The target was the coenzyme Q-binding protein COQ10 START domain-containing protein from unclassified Hydrogenophilales.

Target sequence: MKTARYFALLFSLLVPPALANATADAPLTVIQNGSQLSVEGWLETRATREIAWSVLTDYEHFPEFVPGIRANRVLESQRRVKTIAQSGEIVAGLFRLLYDGTLRVEESPGEGLTILFLSGPFKDVSGEWRMPRAEKKLPLRLVYRMNMDMMKTPFPPPLAPSIAEQQVRTWVEVFAHEMDKRMDNRMERRKAN

Starting binder sequence: MKKKKLSPEEKASLVAALSDEAKKIIEAMGDDDVEITFTFSDDGVSARIKMKDATVEIDRPAD

This is the structural model for those sequences.
């Protein structure tokens, strides 16, 4: 009984890194101009455009699959504009940041969305998802870009580029994984019916 | 396992380094209300910088 209890606890602590199967080594484009930093990455997914869009806009469930987001609540929704209260955590080596902020999302349904932090330590940091409308072939490709002024973030300046790269890499990986997972689940439910 | 008790001079040096990093963060954020807490242990010193919409933690392990 004691040995079985220890094994059960050890197995429950060994959560498989399902996210490790994403495109972790996909190339990033990094452009730095003075203190302005732009980091761009992309993902491929087996999901339909509809599923990909539903994942990108599933704001209140981001804490379930986006590491570092602790809460993501829609405060207001007016047509294509959402105001979101976000809290989260960023860890880089011996540096740990807990943050709260509001962000504005402007949706272009089925094509992409833009993100702007309105408050908190990341005020004026922006992001953009693009899902090119003309691409009908599978796998679907999406592009994410983050822009910031490195002198206006709480990151130590030597760490800011590497933290930004890690954040973009993580985001494209976790969103690709979630899109593929929801696509696979839809296919399994259709078979079971 | 090499645990080493920090001397008062070593603690002061770690606090000075953490204070320099905290200053940079406070200047970047621009908040008026800032609370800084230093925690000392056998493993080193950590700083917690609490601001309106952010909390930063920085560790300086003893080596």
């Amino acid at each position: 009984m004691k040995t079985a209890r220890y094994f059960a606890l050890l197995f429950s602590l060994l959560v498989p890194p399902a996210l490790a199967n994403a495109t972790a080594d996909a190339p990033l484009t990094v452009i730095q101009n003075g203190s302005q930093l732009s980091v761009e990455g992309w993902l491929e997914t087996r999901a339909t455009r509809e599923i990909a869009w539903s994942v990108l806009t599933d704001y209140e469930h981001f804490p379930e699959f986006v590491p570092g987001i602790r809460a993501n609540r829609v405060l207001e929704s007016q047509r294509r504009v959402k105001t979101i209260a976000q809290s989260g955590e960023i860890v880089a080596g011996l540096f740990r940041l807990l943050y709260d902020g509001t962000l504005r999302v402007e949706e272009s349904p089925g094509e992409g969305l833009t993100i702007l932090f309105l408050s908190g330590p990341f005020k004026d940091v922006s992001g953009e998802w693009r899902m090119p409308r003309a691409e009908k072939k599978l796998p679907l490709r999406l592009v994410y870009r983050m822009n910031m002024d490195m002198m206006k973030t709480p990151f130590p300046p030597p760490l800011a580029p590497s933290i930004a790269e890690q954040q973009v890499r993580t985001w494209v990986e976790v969103f690709a994984h979630e899109m593929d997972k929801r696509m696979d689940n839809r296919m399994e439910r259709r078979k079971a019916n | 396992m090499k645990k080493k008790k920090l001397s008062p001079e070593e603690k002061a040096s770690l606090v000075a380094a953490l204070s320099d990093e905290a200053k940079k963060i406070i200047e970047a954020m621009g908040d008026d209300d800032v609370e800084i807490t230093f925690t000392f242990s056998d493993d080193g010193v950590s700083a917690r910088i609490k601001m309106k919409d952010a909390t930063v933690e920085i560790d300086r392990p003893a080596d």

However plausible they look, all the structures and binding effects below were computed, not measured.

## Variant 1: Ala28Gly

Replacing Ala28 in the binder's first helix with glycine was computed to be unfavorable. Neither this variant nor the starting design could be placed reliably on the target, so contacts offered no explanation. Glycine generally destabilizes helices, which may have mattered. The starting sequence remained the working design.

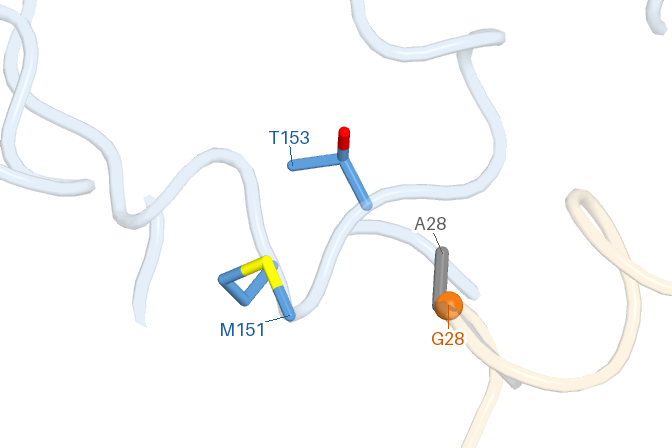
Ala28Gly near target Met151 and Thr153, with the old binder overlaid on the new pose (old side chain gray, new orange, target residues blue). Only one of the repeated predictions is pictured each time, with dashes for its possible hydrogen bonds; the text goes by what most predictions agree on, which may be fewer bonds.

## Variant 2: Ala28Glu and Val56Leu

Together, Ala28Glu and Val56Leu were computed to be unfavorable and were dropped. They added charge to the binder's first helix and bulk to its third strand, but the binding arrangement remained too uncertain to interpret either change.

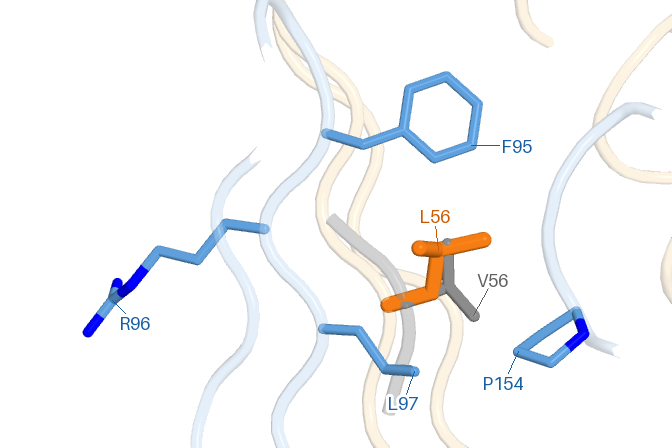
Val56Leu near target Phe95, Arg96, Leu97 and Pro154, with the old binder overlaid on the new pose.

## Variant 3: Ser41Tyr

Ser41Tyr, in the binder's first strand, was computed to be strongly favorable and entered the working design. A credible complex now emerged, with Tyr41 resting against target Arg5. An aromatic ring offers arginine a broad surface that serine lacks. Tyrosine also suits strands, so it may have steadied the binder's fold too.

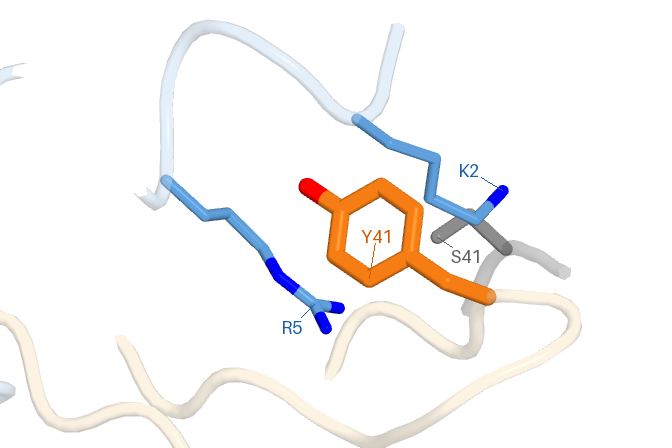
Ser41Tyr with target Lys2 and Arg5.

## Variant 4: Lys24Pro, Phe40Leu and Asp53Asn

This trio was computed to be favorable, and all three substitutions were kept. Binder positions 24 and 40 had no lasting target contact before or after. Loop residue 53 retained its backbone hydrogen bond with target Asp100 and its contact with Gly120. Removing a negative charge near Asp100 could have eased repulsion, although the gain could not be assigned to one substitution.

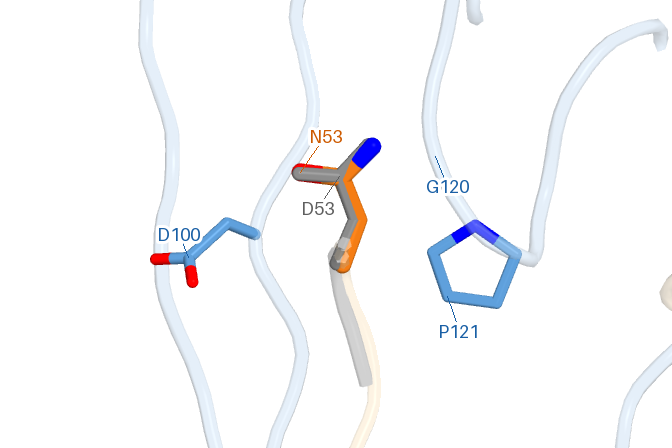
Asp53Asn with target Asp100, Gly120 and Pro121.

## Variant 5: Asp59Leu

Asp59Leu was computed to be essentially neutral and was not adopted. In the binder's third strand, both residues lay against target Leu94 and formed a main-chain hydrogen bond with it. That bond needs no particular side chain, and the more hydrophobic leucine found no new partner.

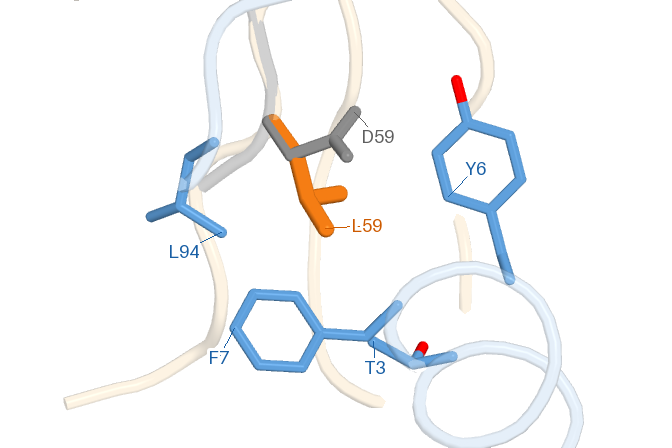
Asp59Leu near target Thr3, Tyr6, Phe7 and Leu94, with the old binder overlaid on the new pose.

## Variant 6: Met29Gly, Ala54Leu and Asp59Pro

These substitutions were computed to be strongly unfavorable, leaving the working design unchanged. Binder Met29 had covered target Pro121, Thr153 and Pro154, Ala54 had touched Pro121, and Asp59 had bonded to the Leu94 backbone. The variant had no dependable placement. Glycine removed a packing side chain, leucine may have crowded Pro121, and proline lacks the amide hydrogen used in strand pairing. Any of these could have contributed.

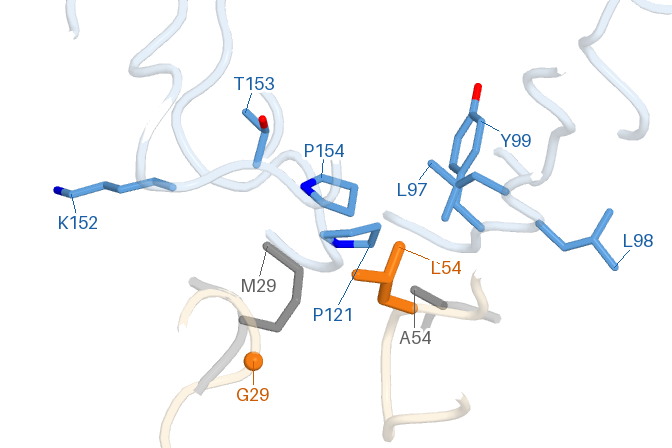
Ala54Leu and Met29Gly overlaid on the earlier pose, near target Leu97 to Tyr99, Pro121 and Lys152 to Pro154.

## Variant 7: Ala28Tyr, Ala54Ile and Asp59Phe

Introducing Tyr28, Ile54 and Phe59 was computed to be strongly unfavorable, and none was retained. The binder's alanines had sat against target Lys152 and Pro121, respectively, and Asp59 against Leu94. With all three enlarged, the complex became uncertain. Alanine contacts often mark a close approach with little spare room, so crowding was a reasonable inference.

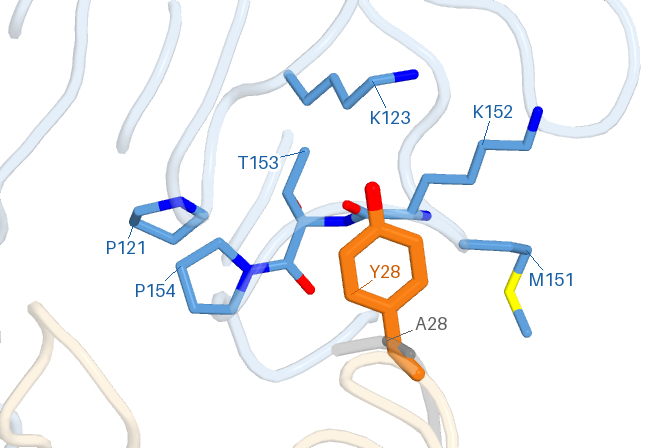
Ala28Tyr overlaid on the earlier pose, near target Pro121, Lys123 and Met151 to Pro154.

## Variant 8: Glu57Lys and Arg60Leu

The computed effect of this third-strand pair was strongly unfavorable, and it was discarded. Binder Glu57 had held target Arg96 through both a backbone hydrogen bond and a salt bridge, whereas Arg60 had only grazed Leu94. The variant lost its defined binding arrangement. Putting positive lysine opposite arginine was the likelier cause, though it was not tested alone.

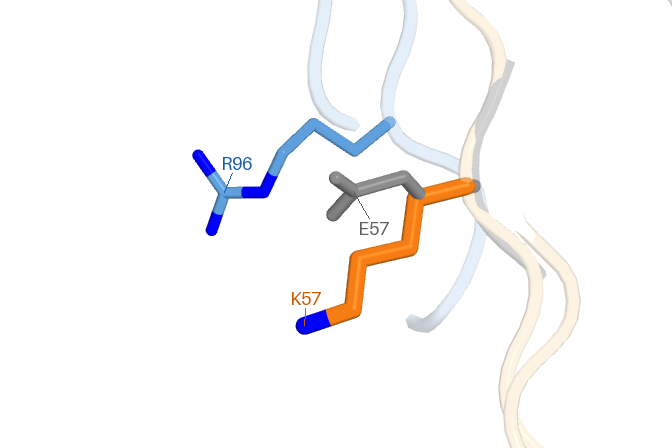
Glu57Lys with target Arg96.

## Variant 9: Asn53Asp, Ile58Phe and Arg60Phe

This combination was computed to be unfavorable and was set aside. Binder Phe58 reached target Phe11, Phe95 and Pro156, where isoleucine had only brushed Leu94 and Phe95, and Phe60 settled against Leu94. However, binder Asp59 and Pro61 lost their packing against Leu94. Asp53 kept the contacts of asparagine but restored a negative charge near target Asp100. Either cost may have outweighed the new aromatic contacts.

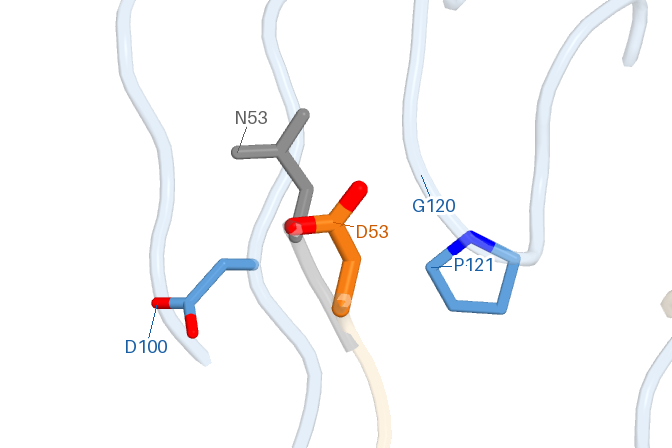
Asn53Asp with target Asp100, Gly120 and Pro121.

## Variant 10: Ile25Gln and Thr55Ile

Ile25Gln with Thr55Ile was computed to be strongly unfavorable, so the working design stood. Binder Ile25 had leaned from the first helix onto target Pro154, and Thr55 had paired with the Leu98 backbone. No reliable complex remained. Isoleucine can make the same backbone bond as threonine, so suspicion fell more on polar glutamine facing the nonpolar proline ring.

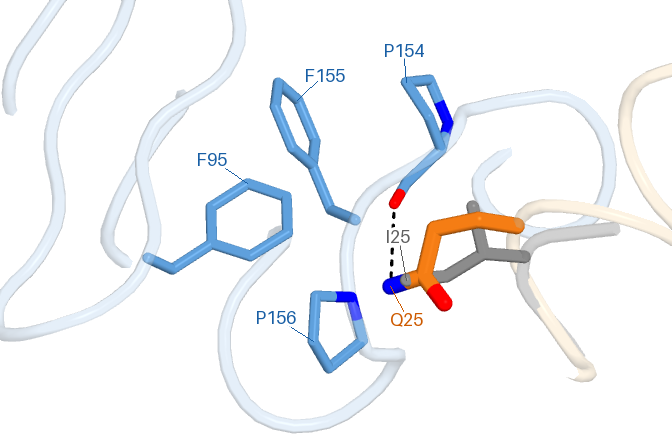
Ile25Gln with target Phe95, Pro154, Phe155 and Pro156.

## Variant 11: Ile58Met and Asp59Leu

These neighboring substitutions were computed to be favorable, and both joined the working design. Binder Met58, like isoleucine, only skimmed target Leu94 and Phe95. Leu59 preserved the packing and backbone bond with Leu94 and also reached Phe7, a suitable nonpolar partner. Because Asp59Leu alone had been neutral, the gain appeared to require Met58, perhaps because its flexible side chain let the strand settle differently.

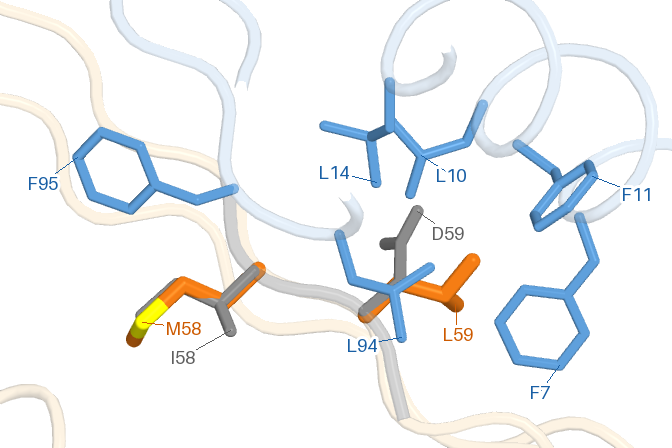
Asp59Leu and Ile58Met near target Phe7, Leu10, Phe11, Leu14, Leu94 and Phe95, with the old binder overlaid on the new pose.

## Variant 12: Ala28Leu, Arg48Met and Val56Trp

This set was computed to be strongly unfavorable and was not carried forward. Binder Ala28 had contacted target Lys152 and Val56 had contacted Phe95, while Arg48 had no regular partner on the target. The variant could not be positioned with confidence. Leucine and especially tryptophan may have overfilled spaces that suited smaller residues.

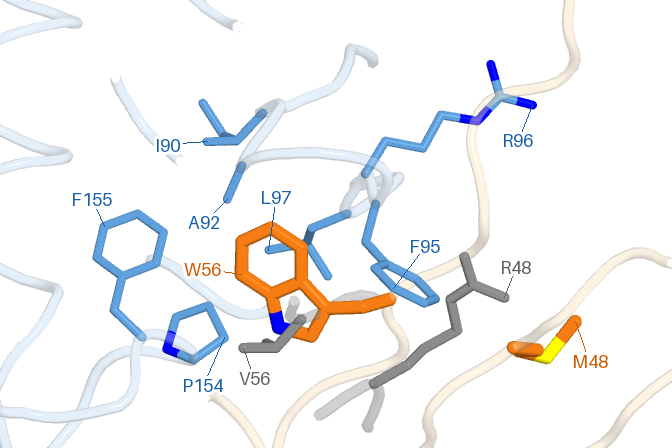
Val56Trp and Arg48Met with target Ile90, Ala92, Phe95 to Leu97, Pro154 and Phe155.

## Variant 13: Met29Gln, Ser46Leu and Met51Phe

Computed to be favorable, these three substitutions were taken into the working design. The binder shifted on the target. Gln29 kept methionine's contacts with target Pro121 and Pro154, gave up Thr153, and hydrogen-bonded to the Lys152 backbone. Glutamine can pack with its methylene groups while its amide meets an exposed main chain. Positions 46 and 51 still made no persistent target contact, but may have contributed through the fold.

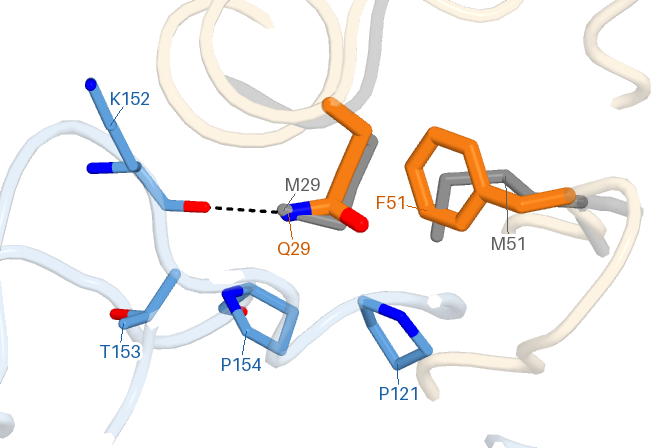
Met29Gln and Met51Phe with target Pro121, Lys152, Thr153 and Pro154.

## Variant 14: Leu46Asp

On its own, Leu46Asp in the binder's second strand was computed to be strongly unfavorable, and leucine stayed. Neither residue engaged the target steadily, yet binder Leu59 lost its packing against target Leu94. Aspartate is charged and a poor strand former, so it may have disturbed the sheet that presented the binding strand.

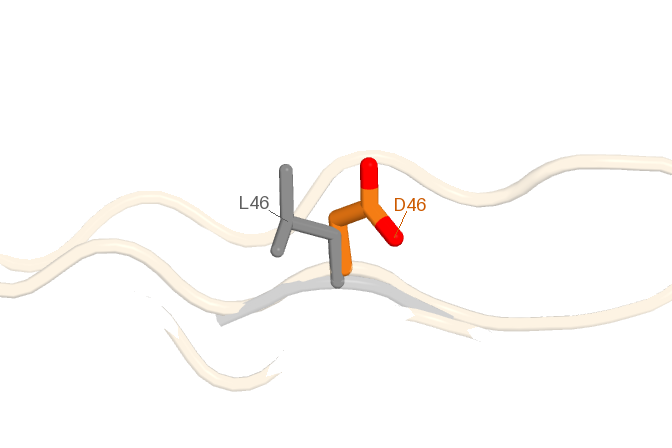
Leu46Asp, with the old binder overlaid on the new pose and no target residue close enough to draw.

## Variant 15: Glu21Leu, Gln29Met and Thr55Ile

This variant was computed to be about neutral, and the working design was retained. Binder Met29 still contacted target Pro121 and Pro154 but lacked the hydrogen bond to Lys152. Ile55 kept the backbone bond with target Leu98 and added packing against it, while position 21 remained without a steady partner. The changes may have offset one another. Tolerance of Ile55 here also pointed toward Gln25 as the problem in variant 10.

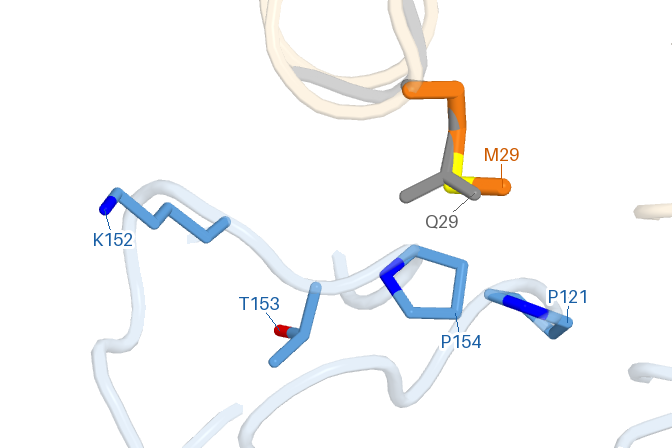
Gln29Met with target Pro121, Lys152, Thr153 and Pro154.

## Variant 16: Lys3Arg and Arg48Thr

Lys3Arg with Arg48Thr was computed to make little difference and was not kept. The binder's placement moved, but neither its loop position 3 nor its strand position 48 held a target contact before or after, consistent with the neutral result.

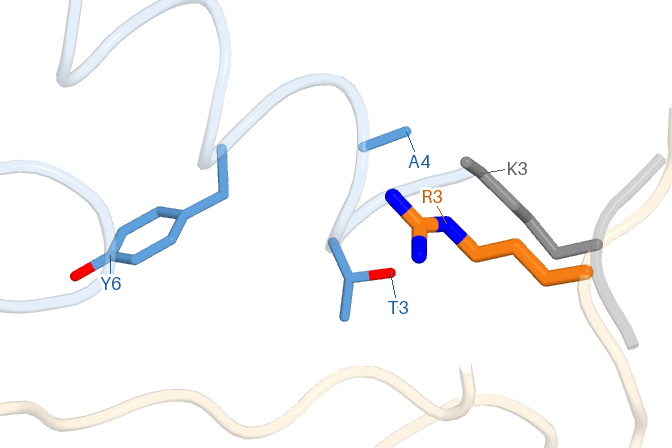
Lys3Arg with target Thr3, Ala4 and Tyr6.

## Variant 17: Ala28Tyr, Leu59Trp and Ala62Gly

The three changes were computed to be strongly unfavorable and were dropped. Binder Ala28 had touched target Lys152, and Leu59 had by then nestled against Phe11 and Leu94 while bonding to the Leu94 backbone. Ala62 had no stable contact. The complex became ill-defined, possibly because one or both large rings could not fit.

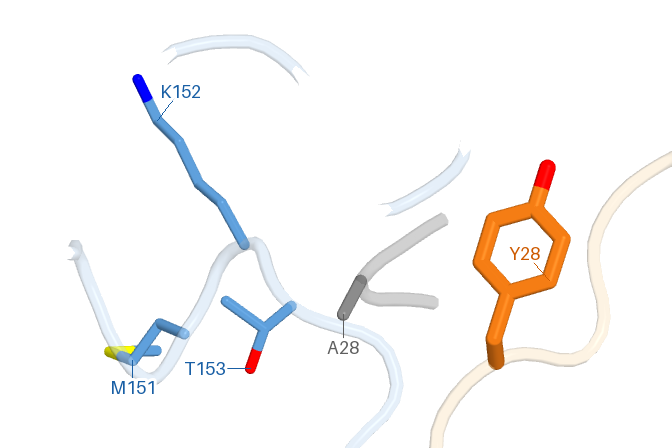
Ala28Tyr overlaid on the earlier pose, near target Met151, Lys152 and Thr153.

## Variant 18: Ala28Gly, Asp43His and Glu57Arg

This combination was computed to be strongly unfavorable and was not adopted. Binder Ala28 had met target Lys152, Glu57 had packed, backbone-bonded and formed a salt bridge with Arg96, and Asp43 had no consistent contact. No trustworthy placement survived. As in variant 8, a positive residue replaced the partner of Arg96, although glycine in the helix may also have hurt.

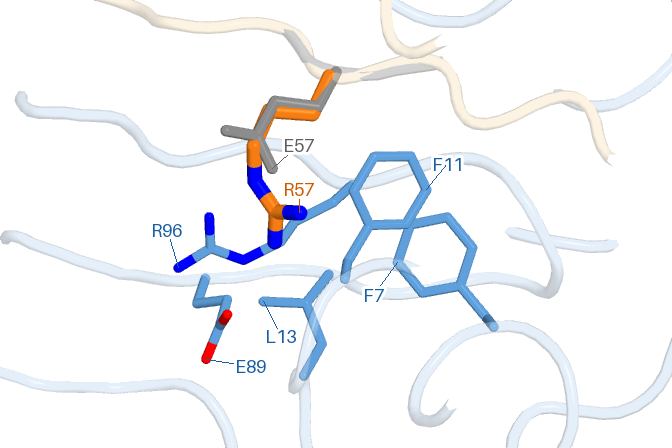
Glu57Arg overlaid on the earlier pose, near target Phe7, Phe11, Leu13, Glu89 and Arg96.

## The overall design

Variant 13 was the best design, computed to be far more favorable than the start and to have a well-defined interface. It carried Lys24Pro, Met29Gln, Phe40Leu, Ser41Tyr, Ser46Leu, Met51Phe, Asp53Asn, Ile58Met and Asp59Leu.

Final binder sequence: MKKKKLSPEEKASLVAALSDEAKPIIEAQGDDDVEITFTLYDDGVLARIKFKNATVEMLRPAD

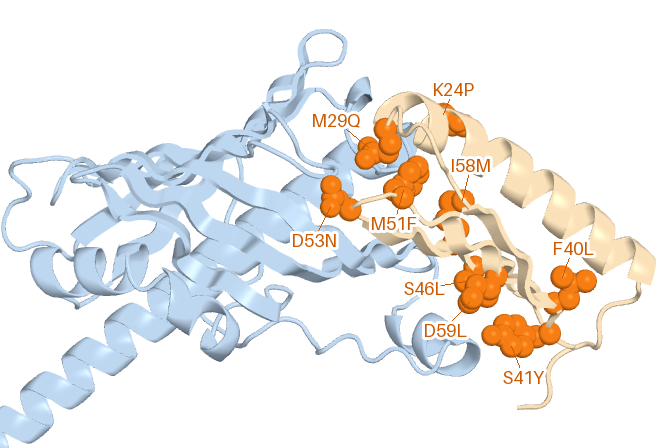
The whole final complex, with the target pale blue, the binder pale orange and side chains that differ from the start as orange spheres.

The predictions favored a binder strand paired along the target's, with binder Asn53, Thr55, Glu57 and Leu59 bonding through their backbones to target Asp100, Leu98, Arg96 and Leu94. The preferred side chains were neutral at 53, acidic at 57, and compact at 54 and 56, facing target Pro121 and Phe95. Position 55 tolerated threonine or isoleucine. Leu59, accompanied by Met58, supplied nonpolar packing against target Phe11 and Leu94, and binder Pro61 also covered Leu94.

In the binder's helix, they favored hydrophobic Ile25 against target Pro154, Phe155 and Pro156, small Ala28 against Lys152, and glutamine or methionine at 29 against Pro121 and Pro154. Tyr41 and Leu46 also mattered, though neither belonged to the final interface.

The clearest changes to avoid were aspartate at 46 and, before any complex was defined, glycine at 28. Combined substitutions also argued, less directly, against positive charge at 57, a polar residue at 25, added bulk at 28, 54 or 56, and proline or large aromatic rings at 59.